User: What chemical problem does this site on the DUF6036 family nucleotidyltransferase pose for a binder?

Expert: It mixes greasy helical surface with charged side chains and exposed loop backbone. A binder has to cover the nonpolar parts without stranding polar groups that would otherwise bond to water. All structures and binding effects discussed here come from computation, not measurement.

User: Here are the sequences.

Target: MMREELEHIIRASGDITDQCEFVIVGSQSMLGSVPSPEAVFTVSMEADIYPLQAPELADRIDGAIGEGSQFHQSYGYYAQGVGPDTATLPKDWMQRVHRVQNGNTNDRVGYCLGVLDLFLAKAAAGRSKPRVLHGAV

Starting minibinder, 72 residues: QESEKEKIENKMYRIVYEYFKAKDEFEKAEKNLKDNGESPEELEELEEMFDRLEEKFFKKIIKEEKRLQEQQ

Co-folded model of the target and the binder:
């Protein structure tokens, strides 16, 4: 997914939910810190997103611009509306986010996970027991 | 300075990308063991192998994160 496509998803999510602030998790969060990644890293067309202040509205995003939607058919990329518990994050994760906010997002904000928190979220995924990773902190 | 920051960020992106691929392969292998009724010992051994690999990726990420913070 290209940076401009993520920006479009943030704008559309704002229009759907009437929210101004979104969290980007999963692989597309890297577009916040690396806006022009190498082509091999752009293969996924899914952005995982939720509204920061109204996470229950993520289902509207999924229904409107999710996989198989008219939006997906028209543009070739899509969002997945996720719950905030989908990513297990350290308490200070907000200090490392990269903000995506401009005219193309209609001034809505995407908070993209920092690389450390992206790794930690993937490491925690699919596990029933907490892990302690050495070198954290 | 901007060139060095970009090099670090690209390296971190590559490390995370390779970790994601490795975890996806692990999850496929784990699912195959569960679906084929393999022993709990084989599943535990696979999980321990991946835990060690995951720790190596984590140490690489922490090292680069510290370098990136020093550039700011």
């Amino acid at each position: 997914m290209m940076r401009e496509e993520l920006e479009h998803i943030i704008r559309a999510s704002g229009d759907i939910t009437d929210q101004c602030e979104f969290v980007i998790v999963g692989s597309q969060s890297m577009l916040g810190s690396v806006p022009s990644p190498e082509a091999v890293f752009t293969v996924s067309m899914e952005a995982d997103i939720y509204p920061l202040q109204a996470p229950e509205l993520a289902d509207r995003i999924d229904g409107a611009i999710g996989e198989g939607s008219q939006f997906h058919q028209s543009y070739g990329y899509y969002a997945q509306g996720v719950g905030p518990d989908t990513a297990t994050l350290p308490k200070d994760w907000m200090q490392r986010v990269h903000r995506v906010q401009n005219g193309n997002t209609n001034d809505r904000v995407g908070y993209c996970l920092g690389v450390l928190d992206l790794f930690l979220a993937k490491a925690a995924a699919g596990r029933s027991k907490p892990r302690v990773l050495h070198g954290a902190v | 300075q901007e060139s060095e920051k970009e090099k670090i960020e690209n390296k971190m992106y590559r490390i995370v990308y390779e970790y994601f691929k490795a975890k996806d392969e692990f999850e496929k292998a784990e699912k195959n063991l569960k679906d084929n009724g393999e022993s709990p010992e084989e599943l535990e051994e696979l999980e321990e192998m991946f835990d060690r690999l995951e720790e190596k990726f984590f140490k690489k990420i922490i090292k680069e994160e510290k370098r990136l913070q020093e550039q700011q």

What does Y19A do?

Expert: Y19, on the binder's first helix, lies against the target's F119, K122 and A123. With alanine there, predicted affinity is far lower. A19 reaches only F119, so the large ring probably provides coverage of the target helix that a methyl group cannot. The starting design remains the parent sequence, the best so far and the basis for the next mutant.

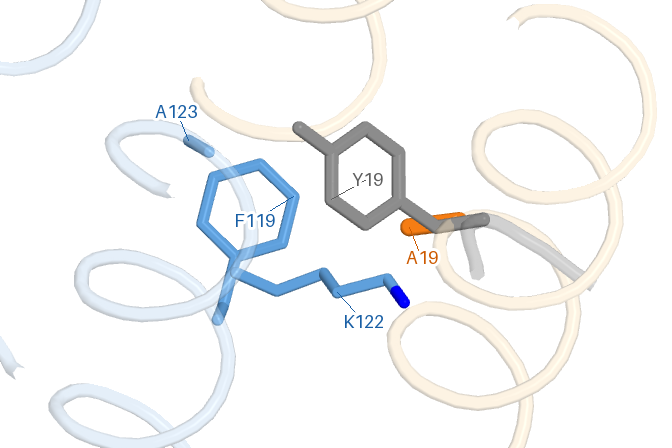
Y19A beside target F119, K122 and A123, with the old side chain gray, the new one orange and target residues blue. Only one of the repeated predictions is pictured each time, with dashes for its possible hydrogen bonds; only those that persist from model to model count as bonds in the text.

User: What about V16S, one turn earlier?

Expert: V16 touches the target's V115 and L118. Predicted affinity is about the same, and the parent sequence stays. S16 meets F119 instead, and binder Y19, F20 and K23 shed some contacts. Meanwhile binder E9 gains hydrogen bonds to target S33 and H98, and E6 reaches V34, which may compensate.

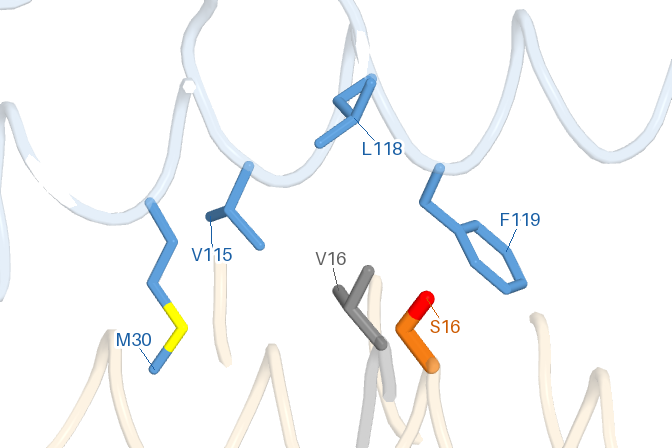
V16S with target M30, V115, L118 and F119.

User: And I62D, on the second helix?

Expert: I62 only grazes the target's L116. The swap is a predicted loss and is dropped. D62 finds no lasting partner. A carboxylate is probably a poor neighbor for this greasy patch, and aspartate also tends to weaken helices.

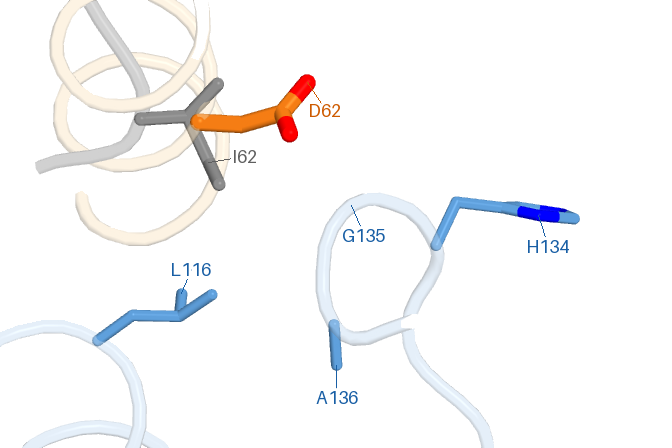
I62D near target L116, H134, G135 and A136.

User: What happens with Y17S and K23R together?

Expert: On the first helix, Y17 rests on the target's V40 and F41, while K23 lies along K122 and hydrogen-bonds to the backbone of K122, A123 and A125. Predicted affinity falls sharply, so neither swap is kept. The mutant cannot be placed reliably on the target. Serine may uncover the nonpolar patch, or arginine may fit poorly where lysine's compact tip meets the backbone, but their effects cannot be separated.

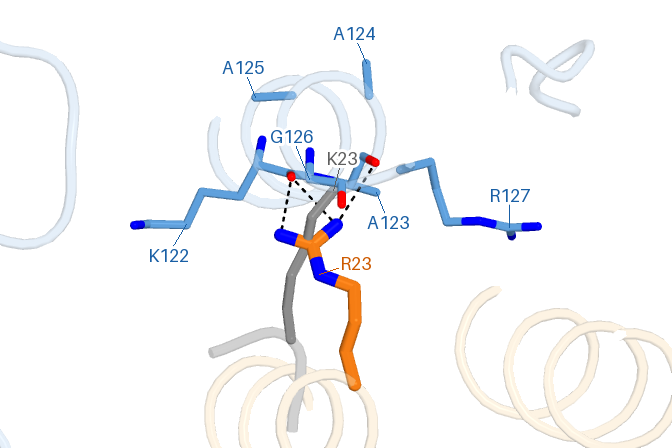
K23R beside the target stretch from K122 to R127.

User: How does E55H fare?

Expert: E55, on the second helix, brushes the target's V132 and L133. There is no real predicted change, and the parent sequence stands. H55 just skims V132, suggesting that neither side chain contributes much at this edge.

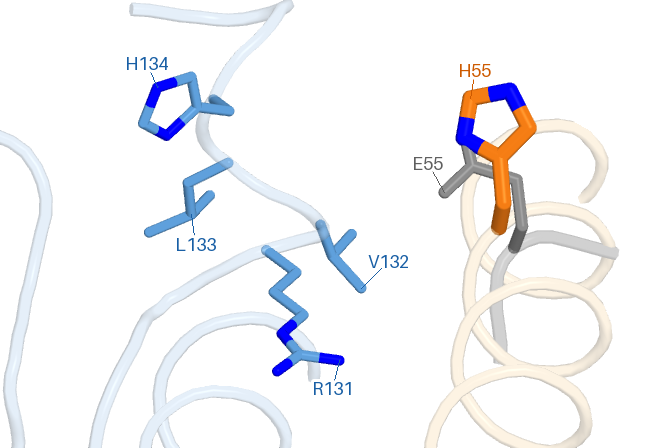
E55H with target R131, V132, L133 and H134.

User: And E9I with Y13E?

Expert: Both are on the first helix, where E9 lightly touches the target's S33 and V34, and Y13 lies against M30 and V34. The pair brings a large predicted loss and is discarded. No dependable binding arrangement emerges. Putting a charge against methionine and valine is a plausible cause, though E9I could share the responsibility.

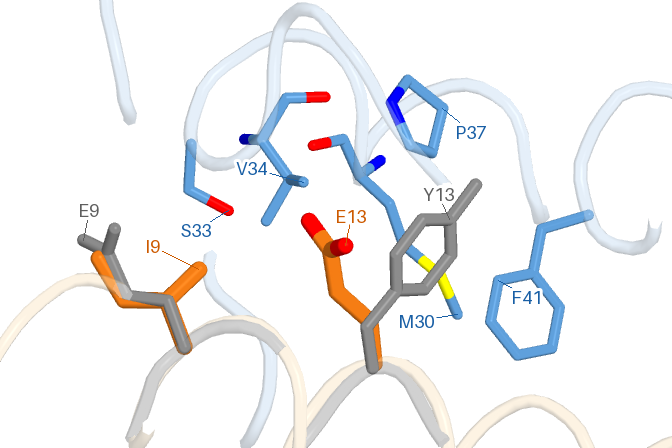
Y13E and E9I, laid onto the earlier design's pose, with target M30, S33, V34, P37 and F41.

User: What about E9N with F58Y?

Expert: E9 again starts with its faint contact to S33 and V34. F58, on the second helix, sits against the target's F119, L120 and L133. Predicted affinity is higher, and this mutant becomes the parent sequence. N9 settles against S33, while Y58 keeps the old ring's partners and adds L116, H134 and A136. Tyrosine plausibly suits a spot where greasy side chains meet loop backbone, since it offers both a ring and a hydroxyl. Still, the credit belongs to the pair.

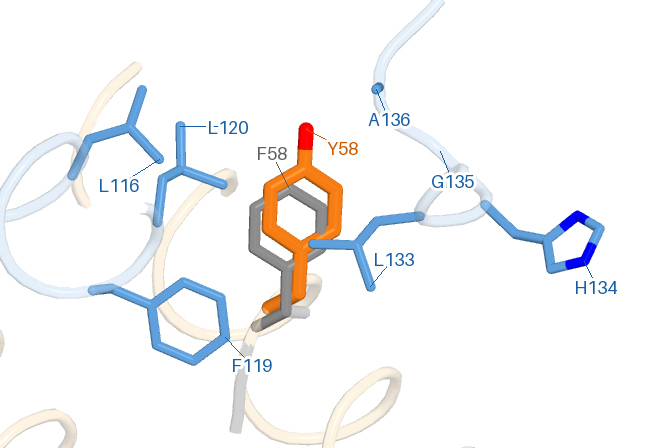
F58Y among target L116, F119, L120, L133, H134, G135 and A136.

User: What does E30R do on that background?

Expert: E30, on the first helix, has no persistent contact with the target. Predicted affinity holds roughly level, so the swap is not adopted. R30 grazes target G126, and binder Y58 gains a hydrogen bond to the A136 backbone. The position is probably too peripheral for its charge to matter much.

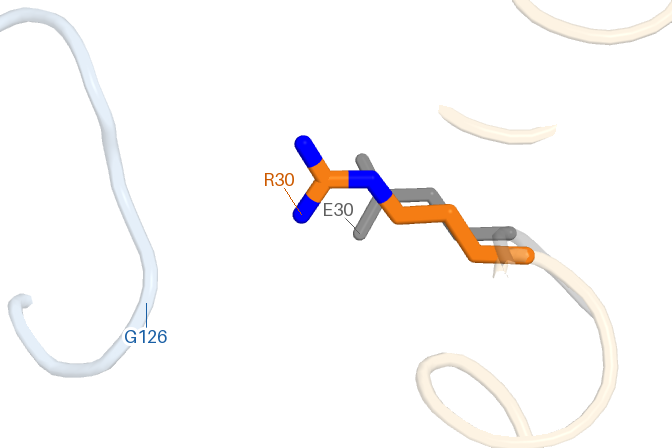
E30R near target G126.

User: And E55D?

Expert: In the current parent sequence, E55 leans against the target's H134. The shorter acid leaves predicted affinity essentially unchanged, and glutamate stays. D55 forms a salt bridge with target R131, apparently trading one modest contact for another. Together with E55H, this suggests a tolerant position.

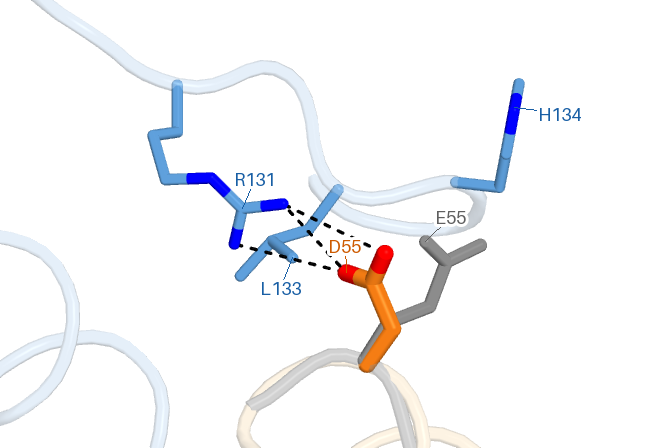
E55D with target R131, L133 and H134.

User: What about its neighbor, with E54L?

Expert: E54 touches the target's A123 and L133 and forms salt bridges with R127 and R131. Predicted affinity is much lower, and the swap is rejected. L54 finds plenty of nonpolar company in F119, A123, P130, V132 and L133, but cannot pair with the arginines. Binder D51 also loses its bridge to R127, amid other shifts. The added greasy contact likely fails to repay the lost charge pairing.

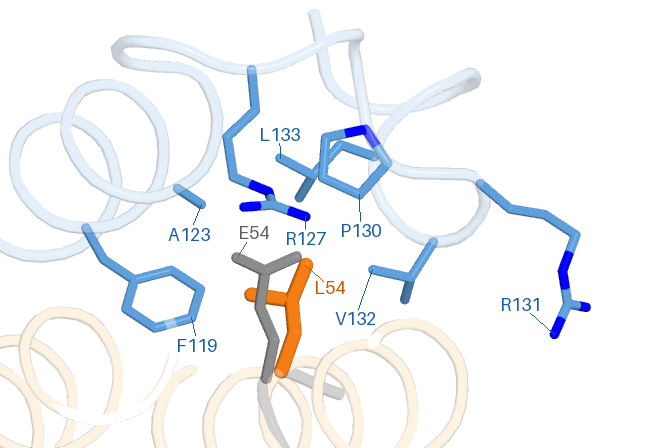
E54L with target F119, A123, R127 and P130 through L133.

User: How does Y13I turn out?

Expert: Y13 now touches the target's M30, V34, V115 and L118. This is a predicted gain, and I13 joins N9 and Y58 in the parent sequence. Isoleucine keeps M30 and V115, gives up V34 and L118, and reaches F41. A compact, wholly nonpolar side chain may fit this hollow better than a long ring with a hydroxyl. That reading also fits the earlier predicted loss with glutamate here, although that mutant carried another swap.

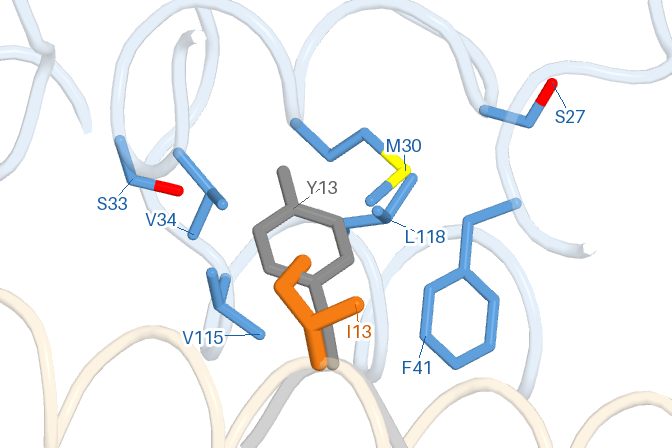
Y13I among target S27, M30, S33, V34, F41, V115 and L118.

User: And the same substitution on the second helix, Y58I?

Expert: Y58 contacts the target's F119, L120, L133 and H134, and hydrogen-bonds to the H134 backbone. Here predicted affinity is lower, so tyrosine stays. I58 retains only F119 and L133. Binder E54 loses A123 and I62 shifts from L116 to G135, although V16 gains F119. Isoleucine probably lacks the reach to span this pocket, and its side chain cannot make the hydrogen bond.

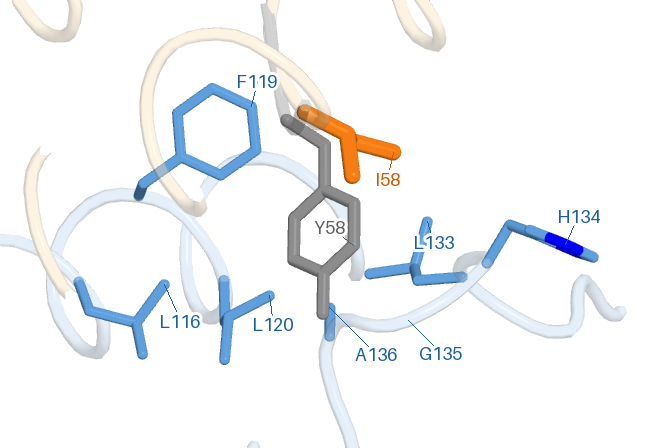
Y58I among target L116, F119, L120, L133, H134, G135 and A136.

User: What does L53V do?

Expert: L53 is on the second helix and does not steadily engage the target. The prediction is about level, leaving the parent sequence as it is. V53 makes no regular contact either, so the interface probably has little stake in this swap.

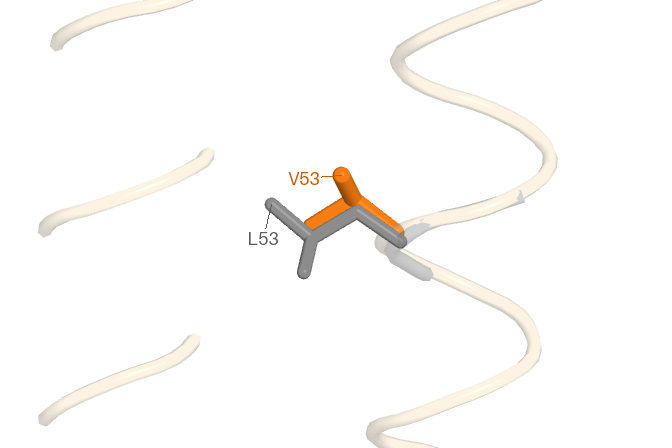
L53V, with no target residue close enough to be drawn.

User: What if position 16 grows, with V16F?

Expert: V16 still sits against the target's V115 and L118. There is no appreciable predicted gain or loss, and valine is retained. F16 adds F119 and K122, but binder F20 loses L118, so the ring may merely redistribute the packing. With serine also tolerated earlier, this position seems undemanding despite its central location.

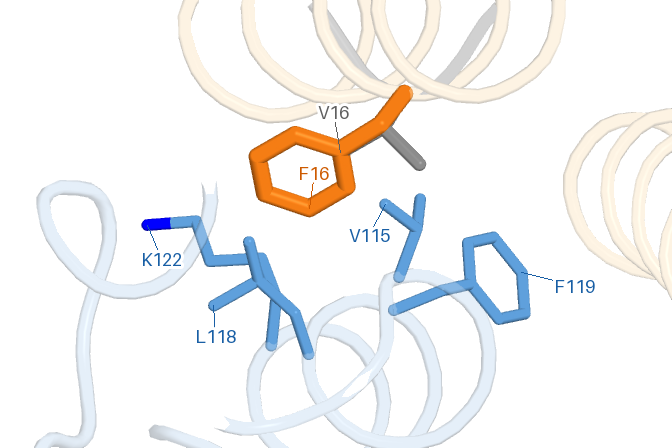
V16F with target V115, L118, F119 and K122.

User: And E6L with K34Y?

Expert: Neither E6 nor K34, both on the binder's first helix, has a stable target partner. The mutant shows a large predicted loss and is set aside. The new side chains find no partners either, while binder N9, N10 and E65 lose their contacts with target S33, V34 and L116, respectively. Direct contacts do not explain this well. Replacing charges with greasy groups might disturb the binder's own structure, but neither swap can be singled out.

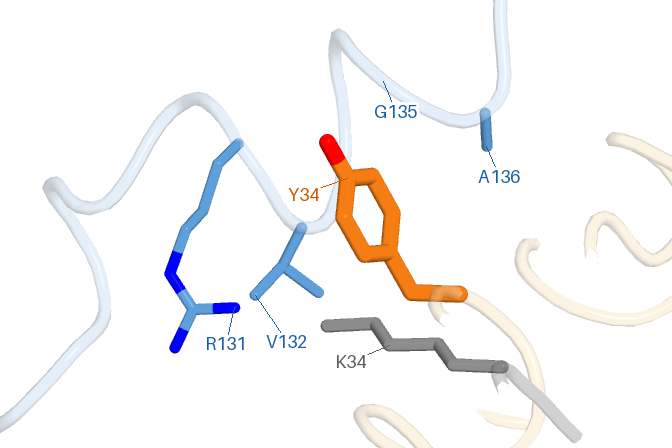
K34Y with target R131, V132, G135 and A136.

User: What about E54D?

Expert: E54 lies against the target's A123 and bridges to R127 and R131. Predicted affinity stays about where it was, and the swap is not carried forward. D54 keeps the R127 bridge and touches V132. Binder E27 and E47 gain bridges to K122 and R127, while K23 and Y58 give up some contacts. Set beside leucine, this suggests that the negative charge matters more than its exact reach.

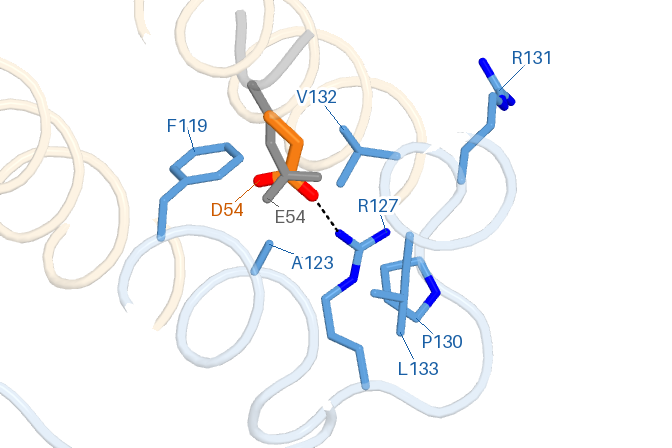
E54D with target F119, A123, R127 and P130 through L133.

User: Which design is best overall?

Expert: The one carrying E9N, Y13I and F58Y. Its predicted affinity is far higher than that of the start, and its interface is modelled with confidence.

Final sequence: QESEKEKINNKMIRIVYEYFKAKDEFEKAEKNLKDNGESPEELEELEEMFDRLEEKFYKKIIKEEKRLQEQQ

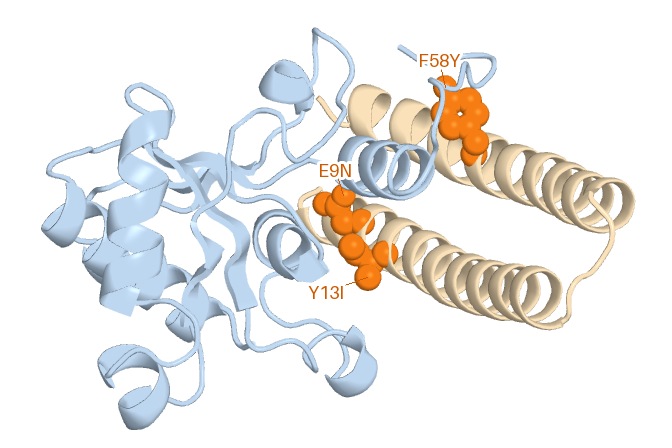
The whole final complex, with the target pale blue, the binder pale orange and the side chains that differ from the start as orange spheres.

User: So what does this target want from a binder?

Expert: The predictions favor nonpolar coverage of the target helix from V115 to A123, with polar partners around it. On the binder, that means a large ring at 19 over F119 and A123, a compact hydrophobe at 13 against M30, F41 and V115, and tyrosine at 58, reaching from F119 and L120 to the H134 backbone. Position 54 favors an acid, which joins D51 in facing the target's R127 and R131.

Binder M12, F20, F57 and I61 complete the modelled greasy face and R14 pairs with target E38, though none was varied. Y17 against F41 and K23 against the backbone near A123 look worth keeping, but were changed only together. Likewise, N9, beside target S33, arrived only with Y58.

Positions 16, 30, 53 and 55 tolerate the swaps tried. The predictions disfavor shrinking the rings at 19 or 58, making 54 nonpolar, and placing an acid at 62 or, less certainly, at 13. They also caution against greasy swaps away from the interface, as with the pair at 6 and 34.